The target is a Titin-like protein, with the sequence: MANISVSAPEIQEVLPKVTPLKDIVVNEGQPAAFRAQVTGKPVPKVSWYREGALIPTSPDFQMSFEGTTASLVLNTTYEEDSGLFTLRAVNSAGQVESTARLTVKSKD

The starting binder is a nanobody, with the sequence: QVQLVESGGGLVQAGGSLRLSCAASGFTSSIKSTAWYRQAPGKEREWVAAIRSRDGVTKYADSVKGRFTISRDNAKNTVYLQMNSLKPEDTAVYYCYVYSGNFYWGQGTQVTVSA

Predicted starting complex, target first:
């Protein structure tokens, strides 16, 4: 017997979830990397900010999102890189952010 | 006040060359890197080339490797983009960018490459 009422629910959207970023302290010239697990349905879009400004894609700030891992890598740090870094994850269900501080200590 | 002034844009036939200049002034912090980006109509701004001030290391987007060369004149605080073998696909507004603890952008210069 076939059911005549098909009320399939829409696939539920899941609000993004981001593991908290951790503060980083490095000496100038050392690399630094922020990593977080990002999940949600649909798969979220991620963006990275420094002190409230969207970080442009460049050799200085290498960003990736592979599988569930969002990464921001600075291959070589300068003291002026110090500041607050924010990961924002957004999908149709909403957005979530995590913020952490990078401290780059001068060589002297 | 910080200023980034681009110049050298224009109209050129495919296969031609242009040299863009970006003069930087008013920075109170050390410039860490300088780059060129471009934005074609209806597209996102994309990175083209960069030069790191500390060691002069250059990097290029794949689409421009072998055709574009970024260089810097420290005495004039000016960065250049030499664009050779231009293609219609290179048509865009070209923006100078400086990283000096914050992100700074010039107002852009138009490059138009006709077939």
């Amino acid at each position: 017997m076939a059911n005549i009422s098909v009320s399939a629910p829409e696939i539920q959207e899941v609000l993004p979830k981001v593991t908290p970023l951790k503060d980083i302290v490095v000496n100038e010239g050392q690399p630094a990397a922020f990593r977080a697990q990002v999940t949600g349905k649909p798969v979220p879009k991620v963006s990275w900010y420094r002190e409230g400004a969207l970080i442009p894609t460049s050799p200085d700030f290498q960003m990736s999102f592979e599988g569930t891992t969002a990464s921001l890598v600075l291959n070589t740090t300068y003291e002026e890189d110090s500041g607050l870094f924010t990961l924002r994850a957004v999908n149709s269900a909403g957005q979530v952010e995590s913020t952490a501080r990078l401290t780059v200590k001068s060589k002297d | 006040q910080v200023q980034l002034v681009e110049s050298g844009g224009g109209l050129v036939q495919a296969g031609g060359s242009l040299r863009l200049s970006c003069a930087a002034s008013g920075f109170t912090s050390s410039i860490k890197s300088t780059a060129w980006y471009r934005q074609a109509p209806g597209k996102e701004r994309e990175w083209v080339a960069a030069i790191r001030s500390r060691d002069g290391v250059t990097k290029y987007a794949d689409s421009v490797k072998g055709r574009f060369t970024i260089s810097r004149d420290n005495a004039k605080n000016t960065v250049y983009l030499q664009m050779n073998s231009l293609k219609p696909e290179d048509t865009a507004v070209y923006y100078c960018y400086v990283y000096s603890g914050n992100f700074y952008w010039g107002q852009g210069t138009q490059v138009t490459v006709s077939a």

All structures and binding changes described here are computational predictions, and none is confirmed by measurement.

How does the binder mutation F103L alter recognition of the target?

Result: Recognition is predicted to worsen. In the starting design, F103 in the binder's CDR3 lies against target R50, A53, I55, P56 and F61, a mostly nonpolar patch. The smaller leucine probably fills it less well, though the mutant cannot be placed on the target with confidence. The starting design is kept.

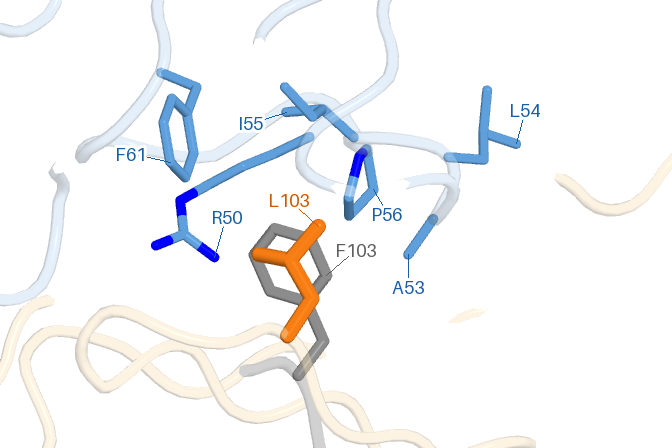
F103L is shown with the old side chain in gray, the new one in orange, and target R50, A53, I55, P56 and F61 in blue. Each close-up shows one of several predicted models, with close polar atoms joined by dashes; only those that persist from model to model count as bonds in the text.

Does F103T damage the interface between binder and target?

Result: Yes, predicted binding suffers. Threonine is short and partly polar, so it is unlikely to cover the surface that the phenylalanine ring spans. No reliable bound structure emerges to check this, and the binder keeps F103.

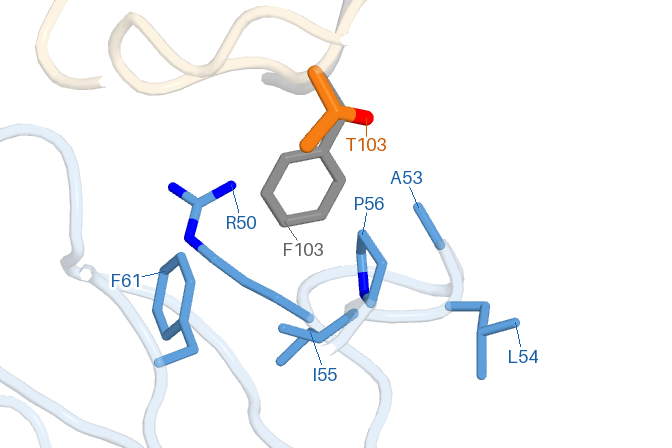
F103T is shown beside target R50, A53, I55, P56 and F61.

How does Y99H look for binding?

Result: Poor; computed binding deteriorates. Y99 in the binder's CDR3 touches target F61 and D81 and hydrogen bonds to D81. The shorter histidine may be unable to do both jobs, although its own contacts are uncertain. Y99 stays.

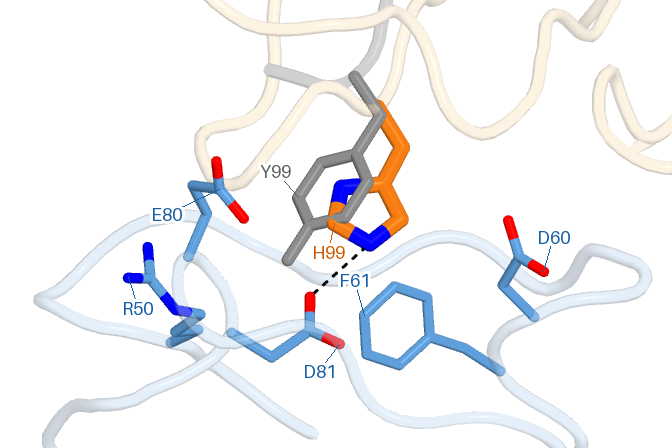
Y99H is shown with target R50, D60, F61, E80 and D81.

Does R52I + G101N + F103I make the nanobody a weaker binder?

Result: Probably, though the prediction leaves some doubt. Before the change, binder R52 only grazes target T76 and Y78, the backbone of G101 hydrogen bonds to target R50, and F103 covers the nonpolar patch. The mutant has no dependable bound model, and the effect cannot be assigned to any one mutation. None is carried forward.

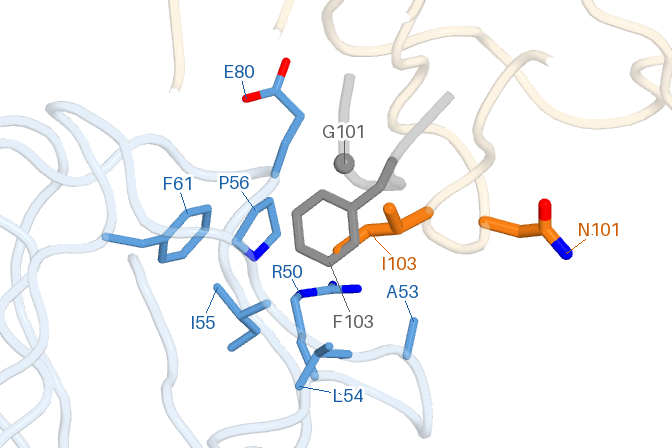
F103I and G101N are shown with target R50, A53, I55, P56, F61 and E80.

How does F103Y change the way the binder recognises the target?

Result: Predicted recognition worsens greatly. Tyrosine keeps the ring that meets target I55, P56 and F61 and adds only a hydroxyl, which suggests that the site has no room or no bonding partner for that group. Where this mutant would sit remains unclear, and F103 is retained.

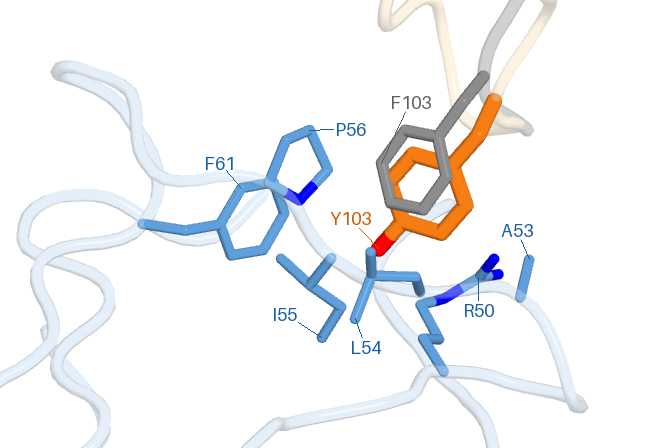
F103Y is shown against target R50, A53, I55, P56 and F61.

Is the interface harmed by R54W + N102Y + F103V?

Result: Yes, binding is expected to suffer badly. R54 in the binder's CDR2 forms a salt bridge with target E28 and rests on Y78, though it also lies near the like-charged K107. Binder N102 scarcely reaches target R50. Losing the salt bridge and the F103 ring could both matter, but the mutations come together and give no trustworthy complex. The starting design remains the best design so far.

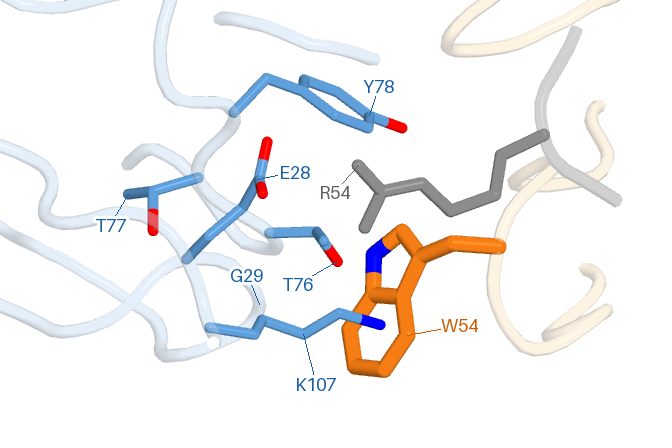
R54W is shown with target E28, T76, Y78 and K107.

What is the outlook for binding with S33T?

Result: Very promising: predicted binding improves greatly. S33 in the binder's CDR1 hydrogen bonds to target D60. Threonine keeps that bond and, with its extra methyl group, also packs against D60. The neighbouring binder K32 gives up its packing and salt bridge with target E80, gaining both with D60 along with a hydrogen bond to the backbone of target T76. A snugger fit around D60 may explain the gain. The S33T mutant becomes the best design so far.

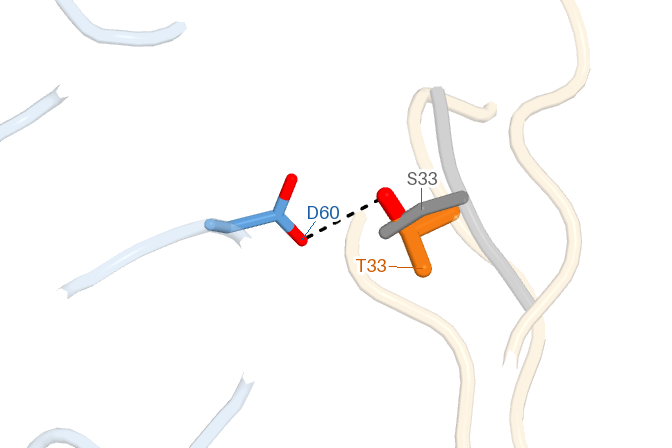
S33T is shown next to target D60.

Does K32Y + A50L + N102L weaken binding to the target?

Result: Yes, the modelled binding is weaker. Binder Y32 still touches target Y78 and now packs against and hydrogen bonds to E80, but it loses the lysine's salt bridges with D60 and D81 and its bond to the T76 backbone. Binder R52 picks up a salt bridge with D60. The new leucines behave like their predecessors, with L50 against target P59 and L102 just brushing target R50. The contacts change most at binder position 32, but that does not prove it responsible. These mutations are dropped.

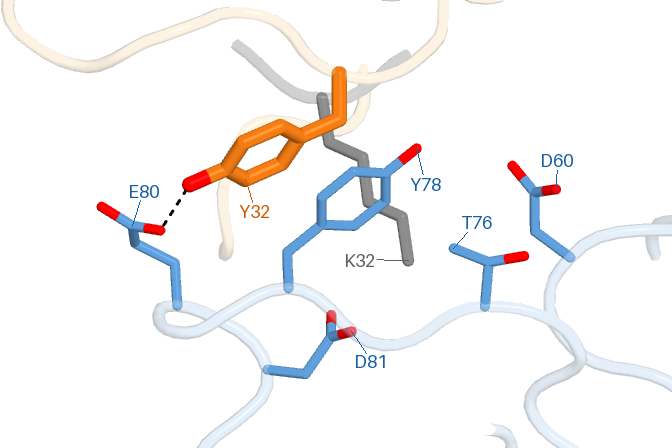
K32Y is shown with target D60, T76, Y78, E80 and D81.

What does G101W do to recognition of the target?

Result: Recognition is computed to be far worse. The backbone hydrogen bond to target R50 survives, but the large new side chain gains no packing. Meanwhile binder K32 loses its hold on target D60 and T76 and meets E80 instead. In this version of the loop, tryptophan seems to disturb the interface while giving little back, so the mutant is set aside.

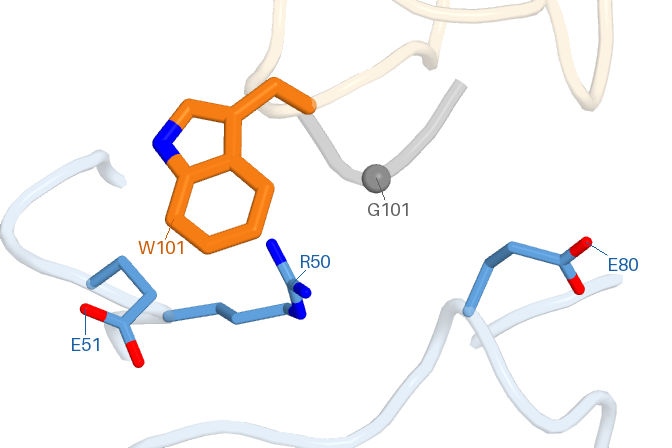
G101W is shown with target R50, E51 and E80.

Does K32L damage the interface?

Result: No, it is predicted to benefit binding. Leucine lies against target Y78 and E80, giving up the lysine's salt bridges with D60 and D81 and its hydrogen bond to the T76 backbone. The contacts do not readily explain the gain, though a nonpolar side chain may cost less to bury than a charged one. The best design so far now carries K32L + S33T.

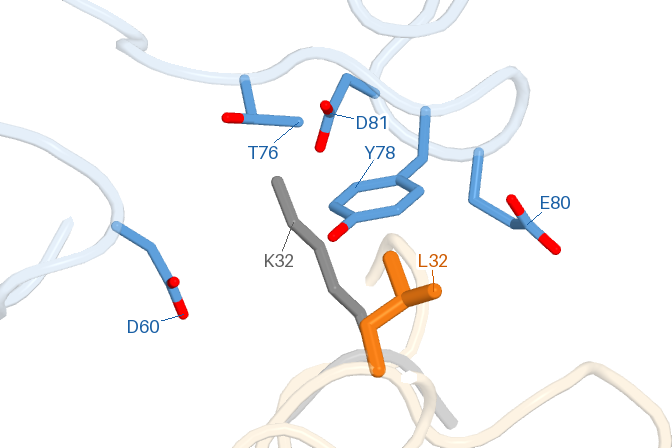
K32L is shown among target D60, T76, Y78, E80 and D81.

How does L32K + G101W + N102G look for binding?

Result: Very promising, with a large computed improvement. The restored binder K32 forms salt bridges with target D60 and D81, bonds to the T76 backbone, and packs against Y78, E80 and D81. Binder W101 keeps the backbone bond to target R50 and now lies on E79 and E80, while G102 hardly touches R50. Elsewhere, binder S30 gains hydrogen bonds to target E79 and E80, and framework W47 reaches target S58.

This sequence differs from the earlier G101W mutant only by N102G, so the glycine matters when tryptophan precedes it. Its flexibility or small size plausibly lets the ring settle onto the target. The best design so far is now the starting sequence with S33T + G101W + N102G.

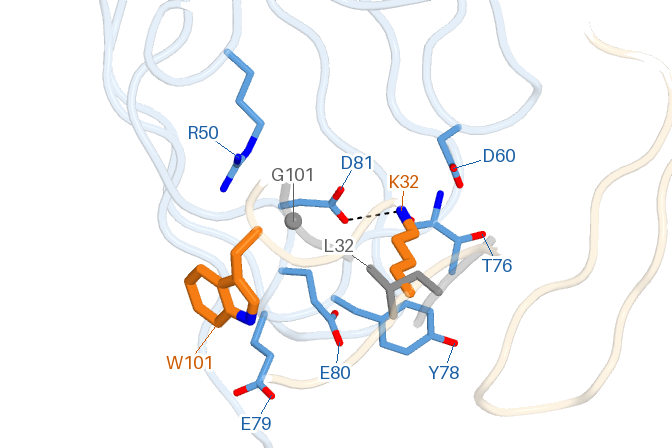
L32K and G101W are shown with target R50, D60, T76, Y78, E79, E80 and D81.

Does T33R make this nanobody a weaker binder of the target?

Result: Yes, it is predicted to be weaker. Arginine forms salt bridges with target D60, E80 and D81 and touches Y78 and E80. However, the threonine's close fit on D60 goes, binder K32 loses its own salt bridge to D60, and binder S30 loses its bonds to target E79 and E80. The long side chain appears to gain contacts at its neighbours' expense. T33 stays.

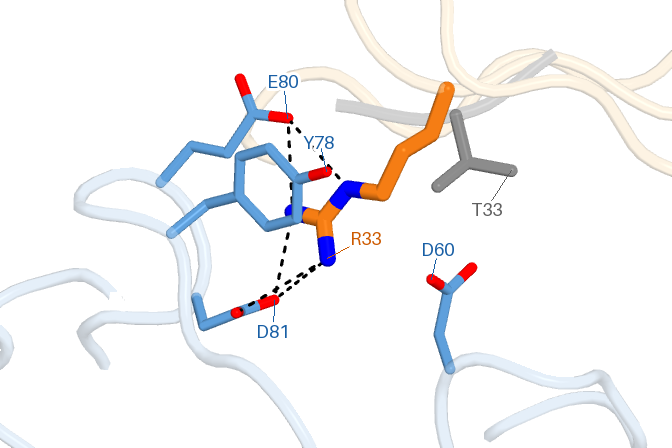
T33R is shown with target D60, Y78, E80 and D81.

How is recognition of the target affected by G102D?

Result: It is expected to worsen sharply. Binder G102 makes only glancing contact with target R50, so lost contacts do not explain this, and the mutant yields no convincing bound arrangement. Aspartate, like the earlier asparagine, may prevent a loop shape that W101 needs. The glycine is kept.

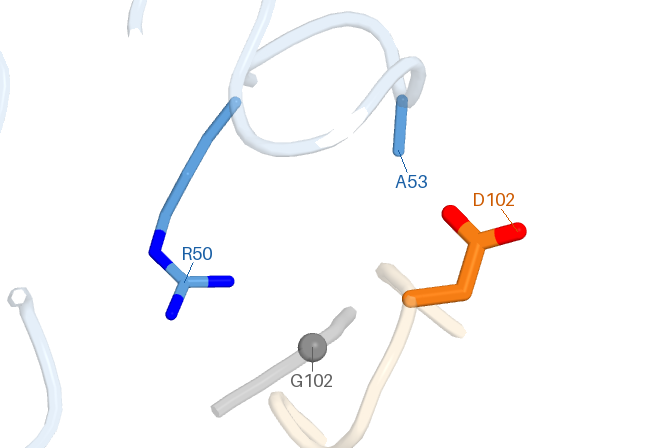
G102D is shown near target R50 and A53.

Does the interface suffer with W101S?

Result: Yes, modelled binding suffers greatly. Serine preserves the backbone bond to target R50 but loses the ring's packing on E79 and E80. Binder S30 also loses its bonds to those glutamates, and binder K32 its salt bridge with target D60. With glycine beside it, the tryptophan thus seems to support CDR1 as well as making contacts of its own. W101 is retained.

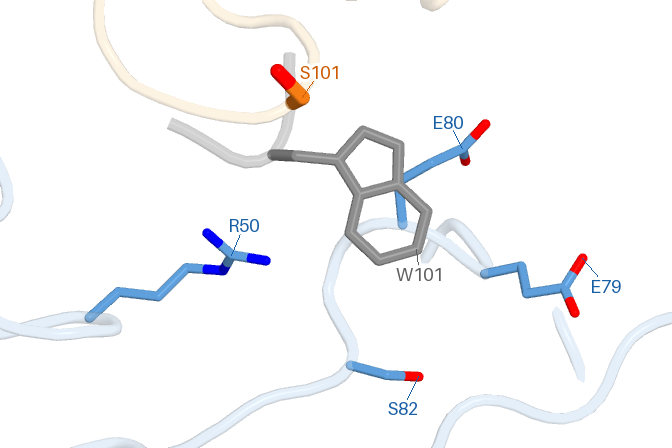
W101S is shown with target R50, E79, E80 and S82.

What are the prospects for binding with K32R + T33Y + F103L?

Result: Very poor; predicted binding deteriorates steeply. Binder R32 keeps most of the lysine's contacts, but Y33 leaves target D60 for a hydrogen bond to S58. Binder L103 reaches only target A53 and I55, losing R50, P56 and F61. Binder R52 gains packing on target Y78, while S30 loses its bond to target E79 and W47 its contact with target T57 and S58. The reduced coverage at position 103 agrees with the result for F103L alone, though each mutation's share here is unknown. None is adopted.

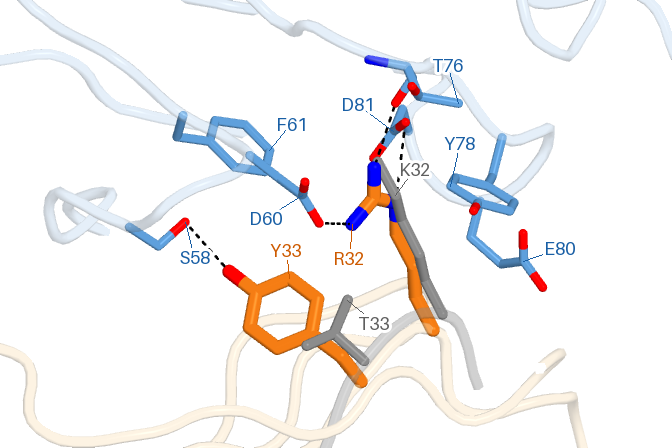
K32R and T33Y are shown with target S58, D60, T76, Y78, E80 and D81.

Is the binder weakened by S30Y?

Result: Yes, its computed binding is much weaker. Tyrosine still touches target E80 but loses the serine's hydrogen bonds to E79 and E80. Binder R54 loses a salt bridge with target E80, and W47 its packing on target T57 and S58, although Y99 gains contact with target D60. The bulky ring probably carries its hydroxyl too far out and shifts the binder. S30 stays.

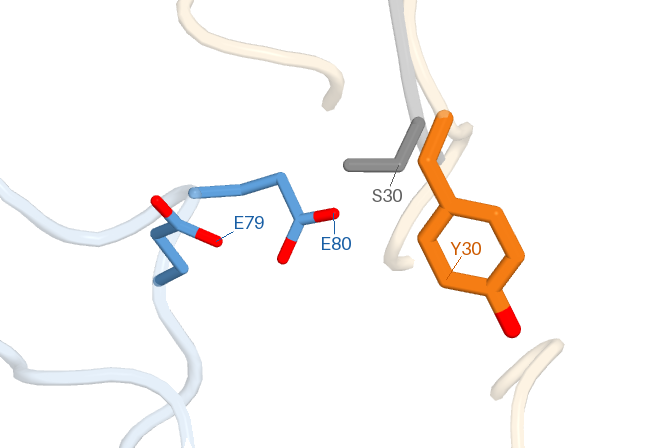
S30Y is shown beside target E79 and E80.

The best design overall carries S33T + G101W + N102G and is predicted to bind far better than the starting design, with a confidently modelled interface.

Its sequence is: QVQLVESGGGLVQAGGSLRLSCAASGFTSSIKTTAWYRQAPGKEREWVAAIRSRDGVTKYADSVKGRFTISRDNAKNTVYLQMNSLKPEDTAVYYCYVYSWGFYWGQGTQVTVSA

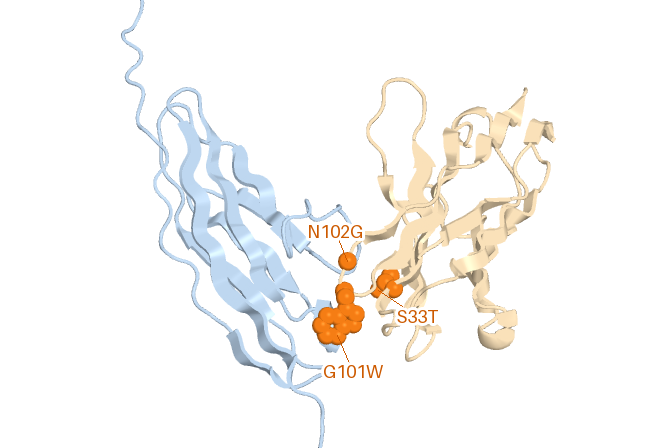
The whole final complex is shown with the target in pale blue, the binder in pale orange, and the side chains changed by S33T + G101W + N102G as orange spheres.

The predictions favour a binder that covers both the target's nonpolar patch and its acidic surface. On the patch around target A53, I55, P56 and F61, they favour phenylalanine at binder position 103 over smaller or hydroxyl-bearing replacements. Tyrosine at 99, preferred to histidine, links target F61 with R50, E80 and D81. Binder Y37, Y97 and W105 meet target P56, and W47, A50 and K59 meet target P59, although none of these is tested alone.

On the acidic surface of target D60, E79, E80 and D81, the predictions favour small hydroxyl side chains in CDR1, namely serine at 30 and threonine at 33, together with tryptophan at 101 paired with glycine at 102. Binder K32 and R54 supply salt bridges in the final model, but charge at 32 is not essential, since leucine is preferred there before CDR3 changes. The changes to avoid, on these predictions, are bulky residues at 30 or 33, replacing F103, and placing asparagine or aspartate after W101.